# Designing a minibinder for a Bacteroidota LEA-2 domain protein

The target is a late embryogenesis abundant protein LEA-2 subgroup domain-containing protein from Bacteroidota.

Target sequence: MRYLLLCCSILMAAACSVQSPQYKGYSPFTIDKEEAGPVIHTGVLLHNPNPIGVSLRNAELKVTVNSVELGDISLDESVRIKRKQDFMLPVTFRTTYSSLSGAALANLPAILSGSPIPLTVEGELRVRKWLFFHKTFAVDYQDKIDLKDIQL

Starting binder sequence: GKEKILIIAFLLGIAVAIGDDYLIRYYAKSRRLRRFARYLRRKTRGYSIKERFEIAFRELFDYLQ

In silico complex, binder last:
């Protein structure tokens, strides 16, 4: 989860040709249960270091782990990102028990040995500046999850 | 936090699906949780590994909340 939250902050900067938002943390999780799987709600805490702001209208990101689609991240509501200020992105991650089992089986040797697991985040960000400037930015982020940080 | 619940359910779900008692003892630190995990291993006997994980993860996720 931490890696997915960091991905959102990094990708904002790349899409806008401005300094990336600075990741500051996340709010406590709220976890709902739906028939298909867990639904995780959190807020990504960020700082906009730029002298300009925008409105983030929509974010839809697909999360893939070692070629297995794990679920999607969506923005719960539009967020006005003010210049040189902290802001929070209310996001929801949806997965399924079937997707989780697929990911577990596909990565079983790596999980048991503690090897890094490939992570891909792809999707779109829709931003608005004023009433008439709307732009969609593509997101394509790749990283590796280090399972050595998991503590039991 | 609640992220630990997801991680423990995931790893212990794998242990149950494989049917390995050593992994169950490794991931389930409390006696109550180990007993529940061993119950789930019995309950899911005969299913495929994928199905065993799905059932076990769901049950563990409910239990740990």
């Amino acid at each position: 989860m931490r890696y997915l939250l960091l991905c959102c902050s990094i990708l904002m900067a790349a899409a806008c040709s401005v300094q990336s938002p600075q990741y500051k943390g996340y709010s406590p999780f709220t976890i709902d249960k739906e028939e298909a799987g867990p639904v995780i709600h959190t807020g990504v805490l960020l700082h906009n270091p730029n002298p300009i702001g925008v409105s983030l209208r929509n974010a839809e990101l697909k999360v893939t782990v070692n070629s297995v689609e794990l679920g999607d991240i969506s923005l719960d509501e539009s967020v006005r990102i003010k210049r040189k200020q902290d802001f929070m992105l209310p996001v929801t991650f949806r997965t399924t028990y079937s997707s989780l089992s697929g990911a577990a089986l596909a990565n079983l040797p790596a999980i048991l040995s503690g090897s890094p697991i490939p992570l891909t985040v792809e999707g779109e960000l829709r931003v608005r500046k004023w009433l008439f400037f709307h732009k969609t930015f593509a997101v394509d982020y790749q990283d590796k999850i280090d399972l050595k940080d998991i503590q039991l | 936090g609640k992220e630990k619940i997801l991680i423990i359910a995931f790893l212990l779900g794998i242990a149950v699906a494989i049917g390995d008692d050593y992994l169950i003892r490794y991931y389930a630190k409390s006696r109550r949780l180990r007993r529940f995990a061993r119950y789930l291993r019995r309950k899911t006997r005969g299913y495929s590994i994928k199905e065993r994980f799905e059932i076990a993860f769901r049950e563990l996720f409910d239990y740990l909340q």

All structures and binding effects described here are computed rather than measured.

## Helix 4 and its neighbors

What does R58F do in the binder's helix 4? The variant is predicted to bind far more weakly than the parent sequence, meaning the best design so far, and is dropped. Arg58 rests against target Tyr97, whereas the Phe58 variant cannot be placed reliably. A rigid ring may be a poor substitute for a flexible, charged side chain here.

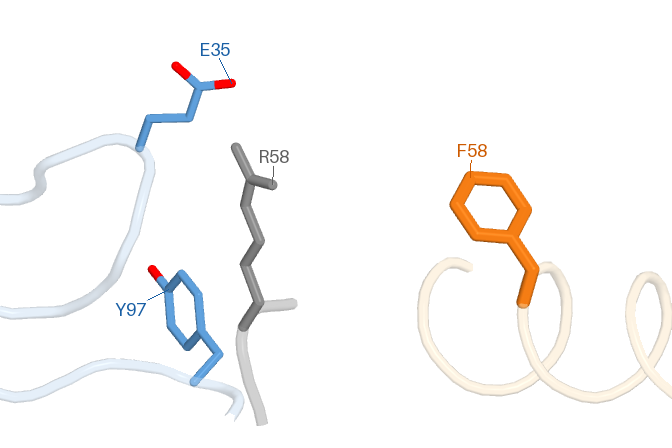
R58F, overlaid on the parent's pose, is shown by target Glu35 and Tyr97, with the old side chain gray, the new one orange and target residues blue. In every panel, a dashed line is a polar contact in that particular model; a bond that most other predictions lack is treated as absent in the text.

How does Y26F, which removes a hydroxyl from helix 2, fare? It comes out behind in the prediction. Neither ring touches the target consistently, so direct contacts do not explain the result. Elsewhere, the side chains of binder Lys50 and Glu54 lose hydrogen bonds to target Ser101, which suggests an indirect effect.

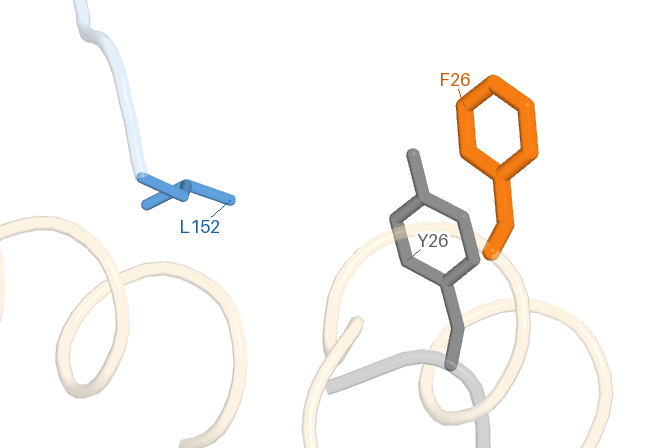
Y26F is shown with target Leu152.

What happens when K2M and E3D in helix 1 join F57I in helix 4? The combination is predicted to be deleterious. Met2 still touches target Ile31, and Asp3 keeps the contacts with target Tyr26 and Phe29. Ile57 retains target Tyr97 and Leu100 but no longer reaches target Pro38. The smaller side chain may fill this nonpolar patch less well, though its effect is not isolated.

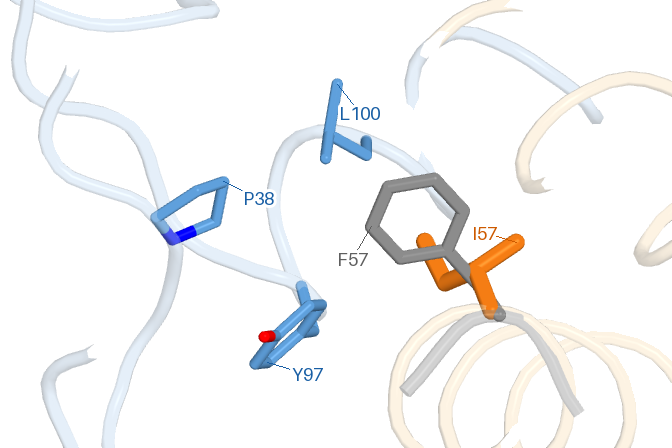
F57I is shown with target Pro38, Tyr97 and Leu100.

## The nonpolar face of helix 1

What is the effect of placing a charge on this face with I14E? The mutation is predicted to be neutral, and the parent sequence stays. Like isoleucine, Glu14 lies against target Ala104 and Ile111. It also reaches target Leu108, while binder Phe10 loses target Ile111. Glutamate's methylene groups may supply enough nonpolar surface to stand in for isoleucine.

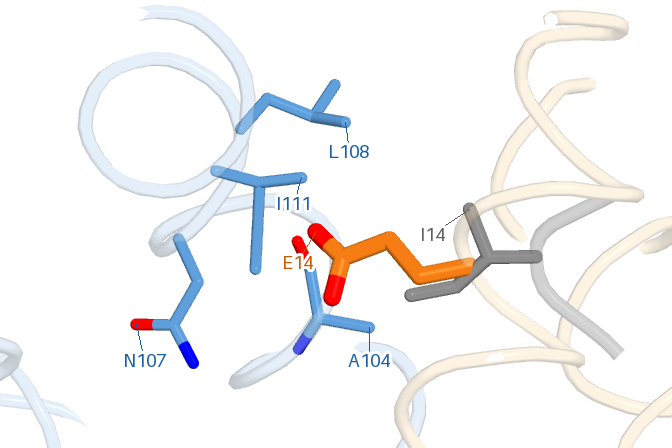
I14E is shown with target Ala104, Asn107, Leu108 and Ile111.

How do F10T and L11N in helix 1 fare alongside E54R in helix 4? The variant falls far behind in the prediction, with no dependable binding pose. In the parent sequence, Phe10 covers target Ala104 and Ile111, Leu11 meets target Leu152, and Glu54 hydrogen-bonds to target Ser101. Removing nonpolar surface and reversing a charge could both contribute.

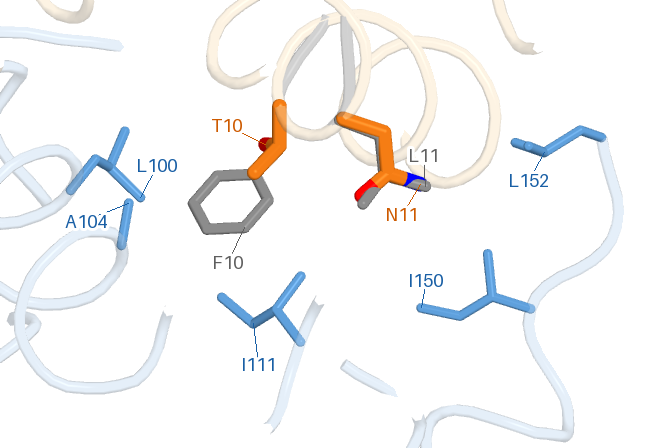
L11N and F10T, overlaid on the parent's pose, are shown with target Leu100, Ala104, Ile111, Ile150 and Leu152.

What follows from L6K and I18L in helix 1 plus Y27M in helix 2? Much weaker binding is predicted, and the variant's placement is uncertain. Leu6 had nestled against target Ile31, Pro38 and Ile40, Ile18 against target Leu108 and Leu112, and Tyr27 against target Leu152. Lysine's charge seems ill suited to the first patch, but the other mutations may share responsibility.

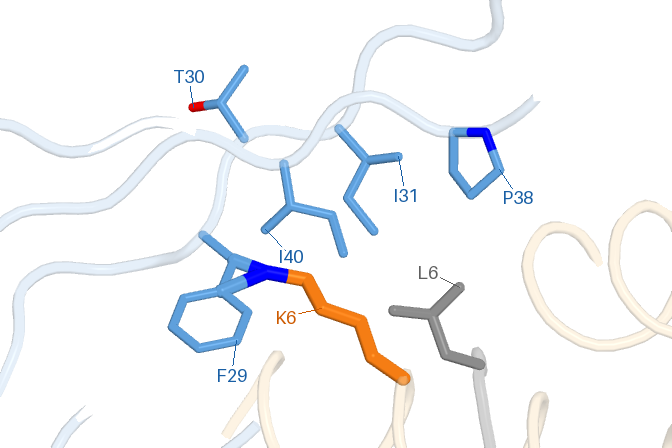
L6K is shown with target Phe29, Thr30, Ile31, Pro38 and Ile40.

What about I7R? This variant is predicted to bind more tightly and becomes the parent sequence. Arg7 keeps isoleucine's contact with target Ile150. Binder Lys2 and Leu6 gain target Phe29, although Glu3 loses its hydrogen bond to target Tyr26. A positive charge may suit the nearby target Asp146 and Asp149, but no salt bridge is modelled.

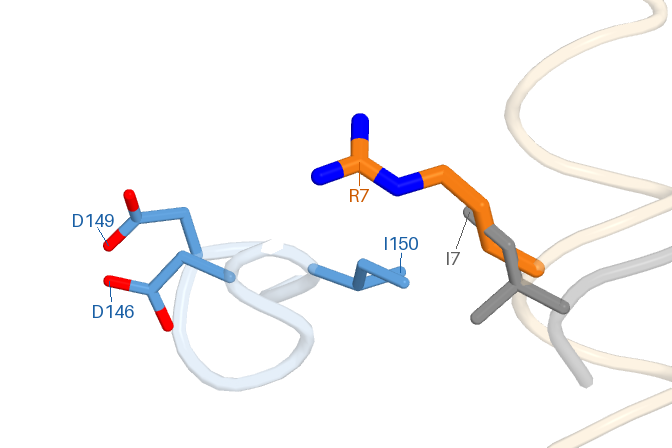
I7R is shown with target Asp146, Asp149 and Ile150.

How does the new parent sequence respond to L6M and L11I, together with K29I in a loop? The set is predicted to be strongly deleterious, leaving no well-defined pose. Beforehand, Leu6 contacts target Phe29, Ile31 and Ile40, Leu11 contacts target Ile150, and Lys29 grazes target Leu152. Both leucine replacements remain nonpolar, so shape may matter, unless the loop mutation is the cause.

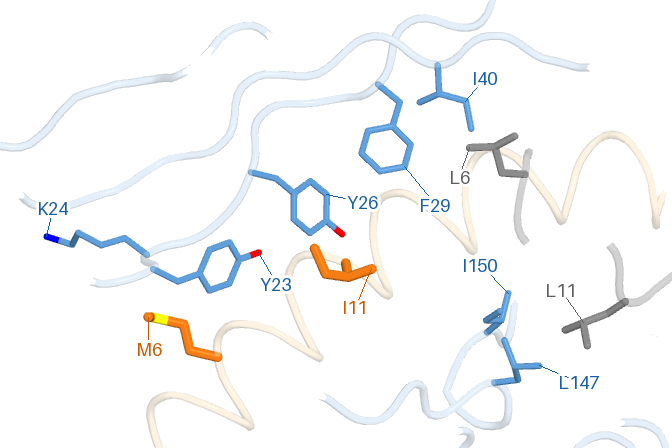
L6M and L11I, overlaid on the parent's pose, are shown with target Tyr23, Lys24, Tyr26, Phe29, Ile40, Leu147 and Ile150.

## Around target Ser101, Ile150 and Phe29

What does shortening a helix 4 side chain with E54S do? The variant is predicted to bind more weakly and is set aside. Glu54 lies along target Tyr97, Ser98 and Ser101. Ser54 trades that packing for hydrogen bonding to target Ser101. The longer side chain's coverage is apparently worth more than the added polar contact.

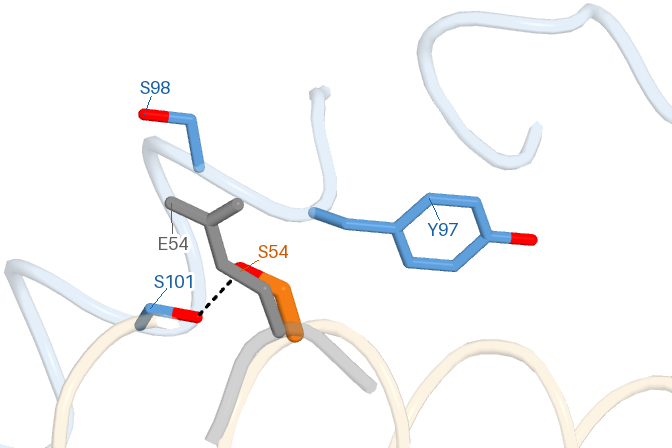
E54S is shown with target Tyr97, Ser98 and Ser101.

How does L11K fare by itself? It comes out behind the parent sequence in the prediction. Leu11 sits against target Ile150, but Lys11 finds no lasting partner, and binder Ile14 also loses target Ala104. This nonpolar site probably suits leucine better than a flexible, charged side chain.

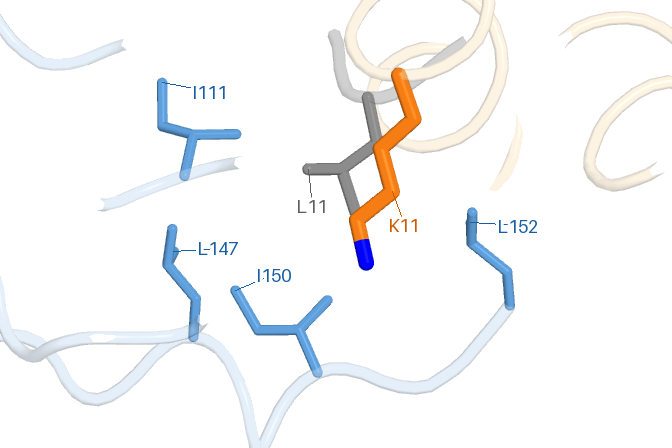
L11K is shown with target Ile111, Leu147, Ile150 and Leu152.

And reversing a charge near the start of helix 1, with E3R? The prediction is for weaker binding, so Glu3 stays. Arg3 touches target Tyr26 and Phe29, as glutamate does, and adds a hydrogen bond to that tyrosine. These contacts do not account for the decline, and they show that an extra hydrogen bond is no guarantee of improvement.

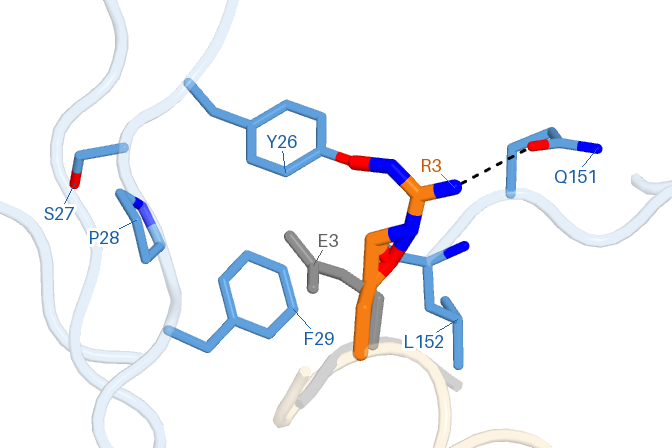
E3R is shown with target Tyr26, Ser27, Pro28, Phe29, Gln151 and Leu152.

What results from R7K in helix 1 with I49V and L60F in helix 4? The combination is predicted to be beneficial, and all three mutations enter the parent sequence. Lys7 keeps the positive charge and adds target Leu147 to its contact with target Ile150. Val49 only brushes target Leu105, where isoleucine sat firmly, and neither residue at position 60 makes a persistent contact.

Binder Ile8, Ile14 and Leu23 also gain target Ile150, Leu108 and Leu112, respectively. Broader nonpolar packing may explain the gain, but no single mutation can take the credit.

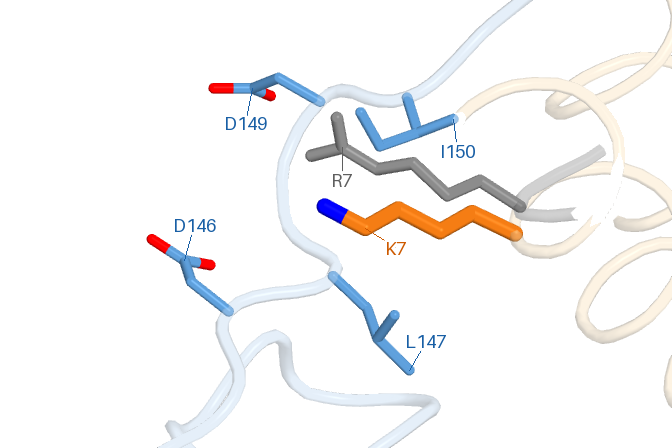
R7K is shown with target Asp146, Leu147, Asp149 and Ile150.

## The start of helix 1 and the face of helix 4

How do E3I, L11W and F53I fare together? The variant is predicted to bind much more weakly. Ile3 cannot keep glutamate's hydrogen bond to target Tyr26. Trp11 retains target Ile150 but exchanges target Leu147 for Ile111, while Ile53 gives up target Leu100 and Ala104 and picks up Leu105. Binder Ile18 and Leu23 lose target Leu108 and Leu112, perhaps because the bulky tryptophan disturbs the surrounding fit.

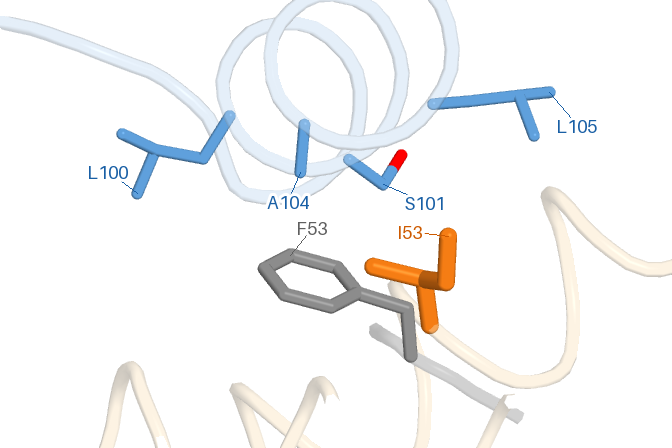
F53I is shown with target Leu100, Ser101, Ala104 and Leu105.

What happens with E3W, Y27F and K29S? This variant comes out far behind in the prediction. Trp3 keeps target Phe29 but loses target Tyr26. Phe27 settles against target Leu152, which tyrosine only skimmed. Ser29 lacks lysine's backbone hydrogen bond to target Leu152 and hardly reaches target Gln151. With binder Ile8 also losing target Ile150 and Leu152, a looser hold on the target's C-terminal tail is a plausible cause.

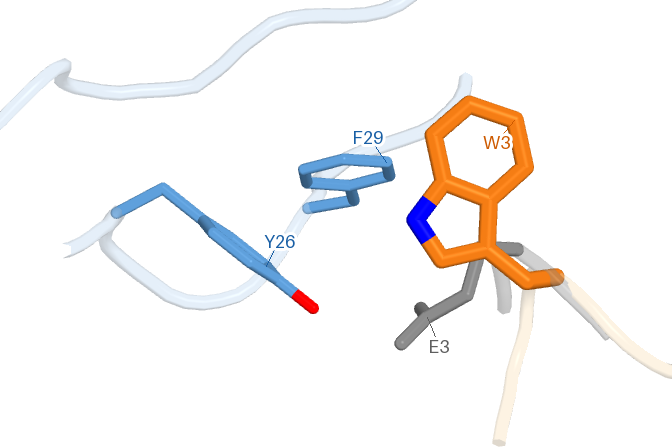
E3W is shown with target Tyr26 and Phe29.

What is the outcome of L6I, V49L and R58V? Together they are predicted to be strongly deleterious. Ile6 keeps target Ile31 and Ile40 but loses target Phe29. Leu49 makes fuller contact with target Leu105, and Val58 still meets target Tyr97. These modest changes hardly explain so large a drop. As with R58F, losing the arginine may matter, and the branching of isoleucine and valine next to the backbone could also make the helices less stable.

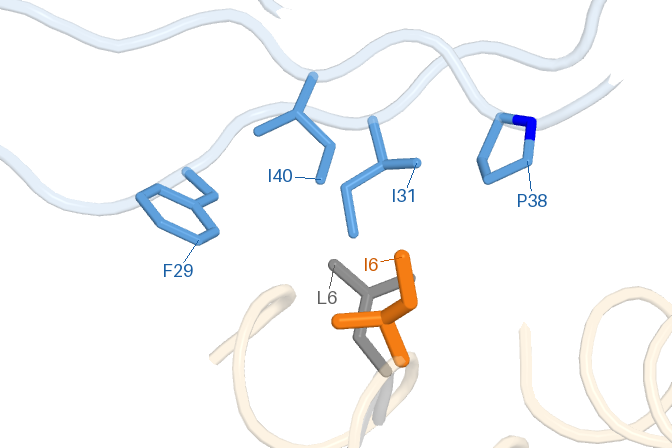
L6I is shown with target Phe29, Ile31, Pro38 and Ile40.

What do E3N, L6N and F53L do? The variant comes out ahead in the prediction and becomes the parent sequence, with the binder in a shifted pose. Asn3 leaves target Tyr26 and Phe29 to hydrogen-bond with target Gln151 and the backbone of target Leu152. Asn6 leaves target Phe29, Ile31 and Ile40 and also bonds to that backbone. Binder Lys7 now hydrogen-bonds to the backbone of target Lys148 and Ile150.

Asparagine's amide can both donate and accept hydrogen bonds, which may suit the target's tail. Leu53 keeps target Ser101 and exchanges target Leu100 and Ala104 for Leu105, just as Ile53 did. The new polar network is thus the likelier explanation, although the mutations are not tested separately.

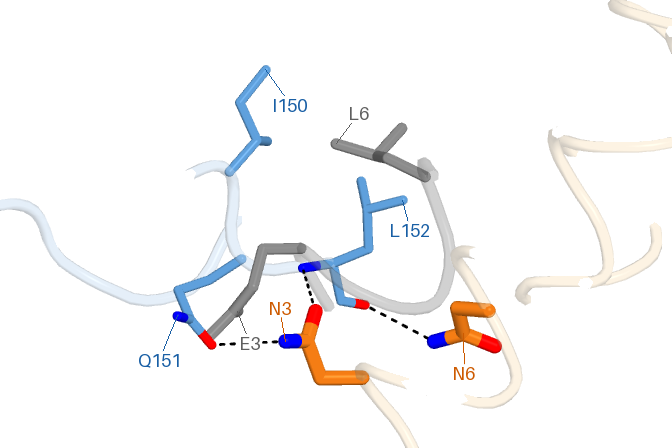
E3N and L6N are shown with target Ile150, Gln151 and Leu152, with the old binder overlaid on the new pose.

In this pose, how do I5Y, K7R and Y63F fare? Predicted binding is essentially unchanged, so the parent sequence is kept. Positions 5 and 63 have no regular target partner before or after. Arg7 rests against target Lys148 in place of lysine's backbone hydrogen bonds, and binder Phe60 gains target Leu152. Either basic residue seems acceptable at position 7.

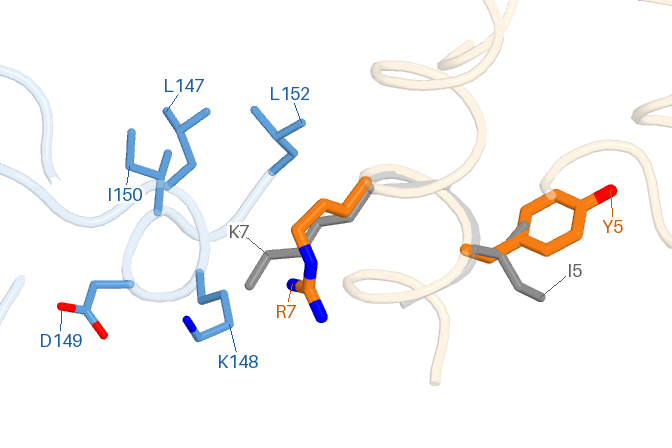
K7R and I5Y are shown with target Leu147, Lys148, Asp149, Ile150 and Leu152.

What comes of E54D and D62E in helix 4, with Q65R at the binder's end? The variant is predicted to bind more weakly and is not kept. Glu62 preserves the salt bridge to target Lys33, and Arg65, like glutamine, stays at the fringe. Asp54 hydrogen-bonds to target Ser101 but gives up glutamate's packing along target Tyr97, Ser98 and Ser101. The resemblance to E54S suggests that length matters here, even with the charge preserved.

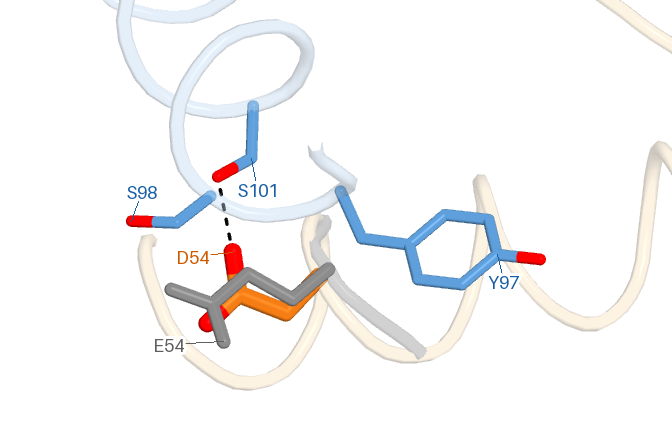
E54D is shown with target Tyr97, Ser98 and Ser101.

## What this target wants from a binder

The best design carries E3N, L6N, I7K, I49V, F53L and L60F relative to the start. It comes out far ahead of the starting binder in the prediction, with a confidently modelled interface.

Final binder sequence: GKNKINKIAFLLGIAVAIGDDYLIRYYAKSRRLRRFARYLRRKTRGYSVKERLEIAFREFFDYLQ

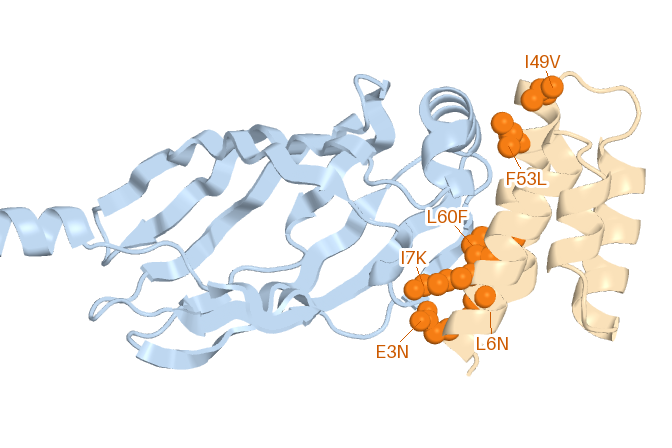
The final complex is shown with the target pale blue, the binder pale orange and side chains that differ from the start as orange spheres.

At the target's C-terminal tail, the predictions favor hydrogen-bonding side chains from helix 1: Asn3 and Asn6, introduced together, and lysine or arginine at position 7. Farther along, nonpolar Ile18 and Leu23 cover target Leu108 and Leu112.

On helix 4, the favored design uses nonpolar Leu53, Phe57 and Phe61 to span the surface from target Leu105 through Leu100 to Pro38 and Ile31. Long, charged side chains border them. Binder Lys50 hydrogen-bonds to target Ser98, Glu54 lies along target Tyr97 to Ser101, and Arg58 contacts target Tyr97 and the backbone of target Glu35. An acidic residue at position 62 pairs with target Lys33.

The predictions argue against shortening Glu54, replacing Arg58 with a nonpolar residue, or removing the hydroxyl of binder Tyr26. In the earlier pose, they also disfavor arginine at position 3 and lysine at position 11. Every variant that replaces Leu11 comes out behind, although most carry other mutations too.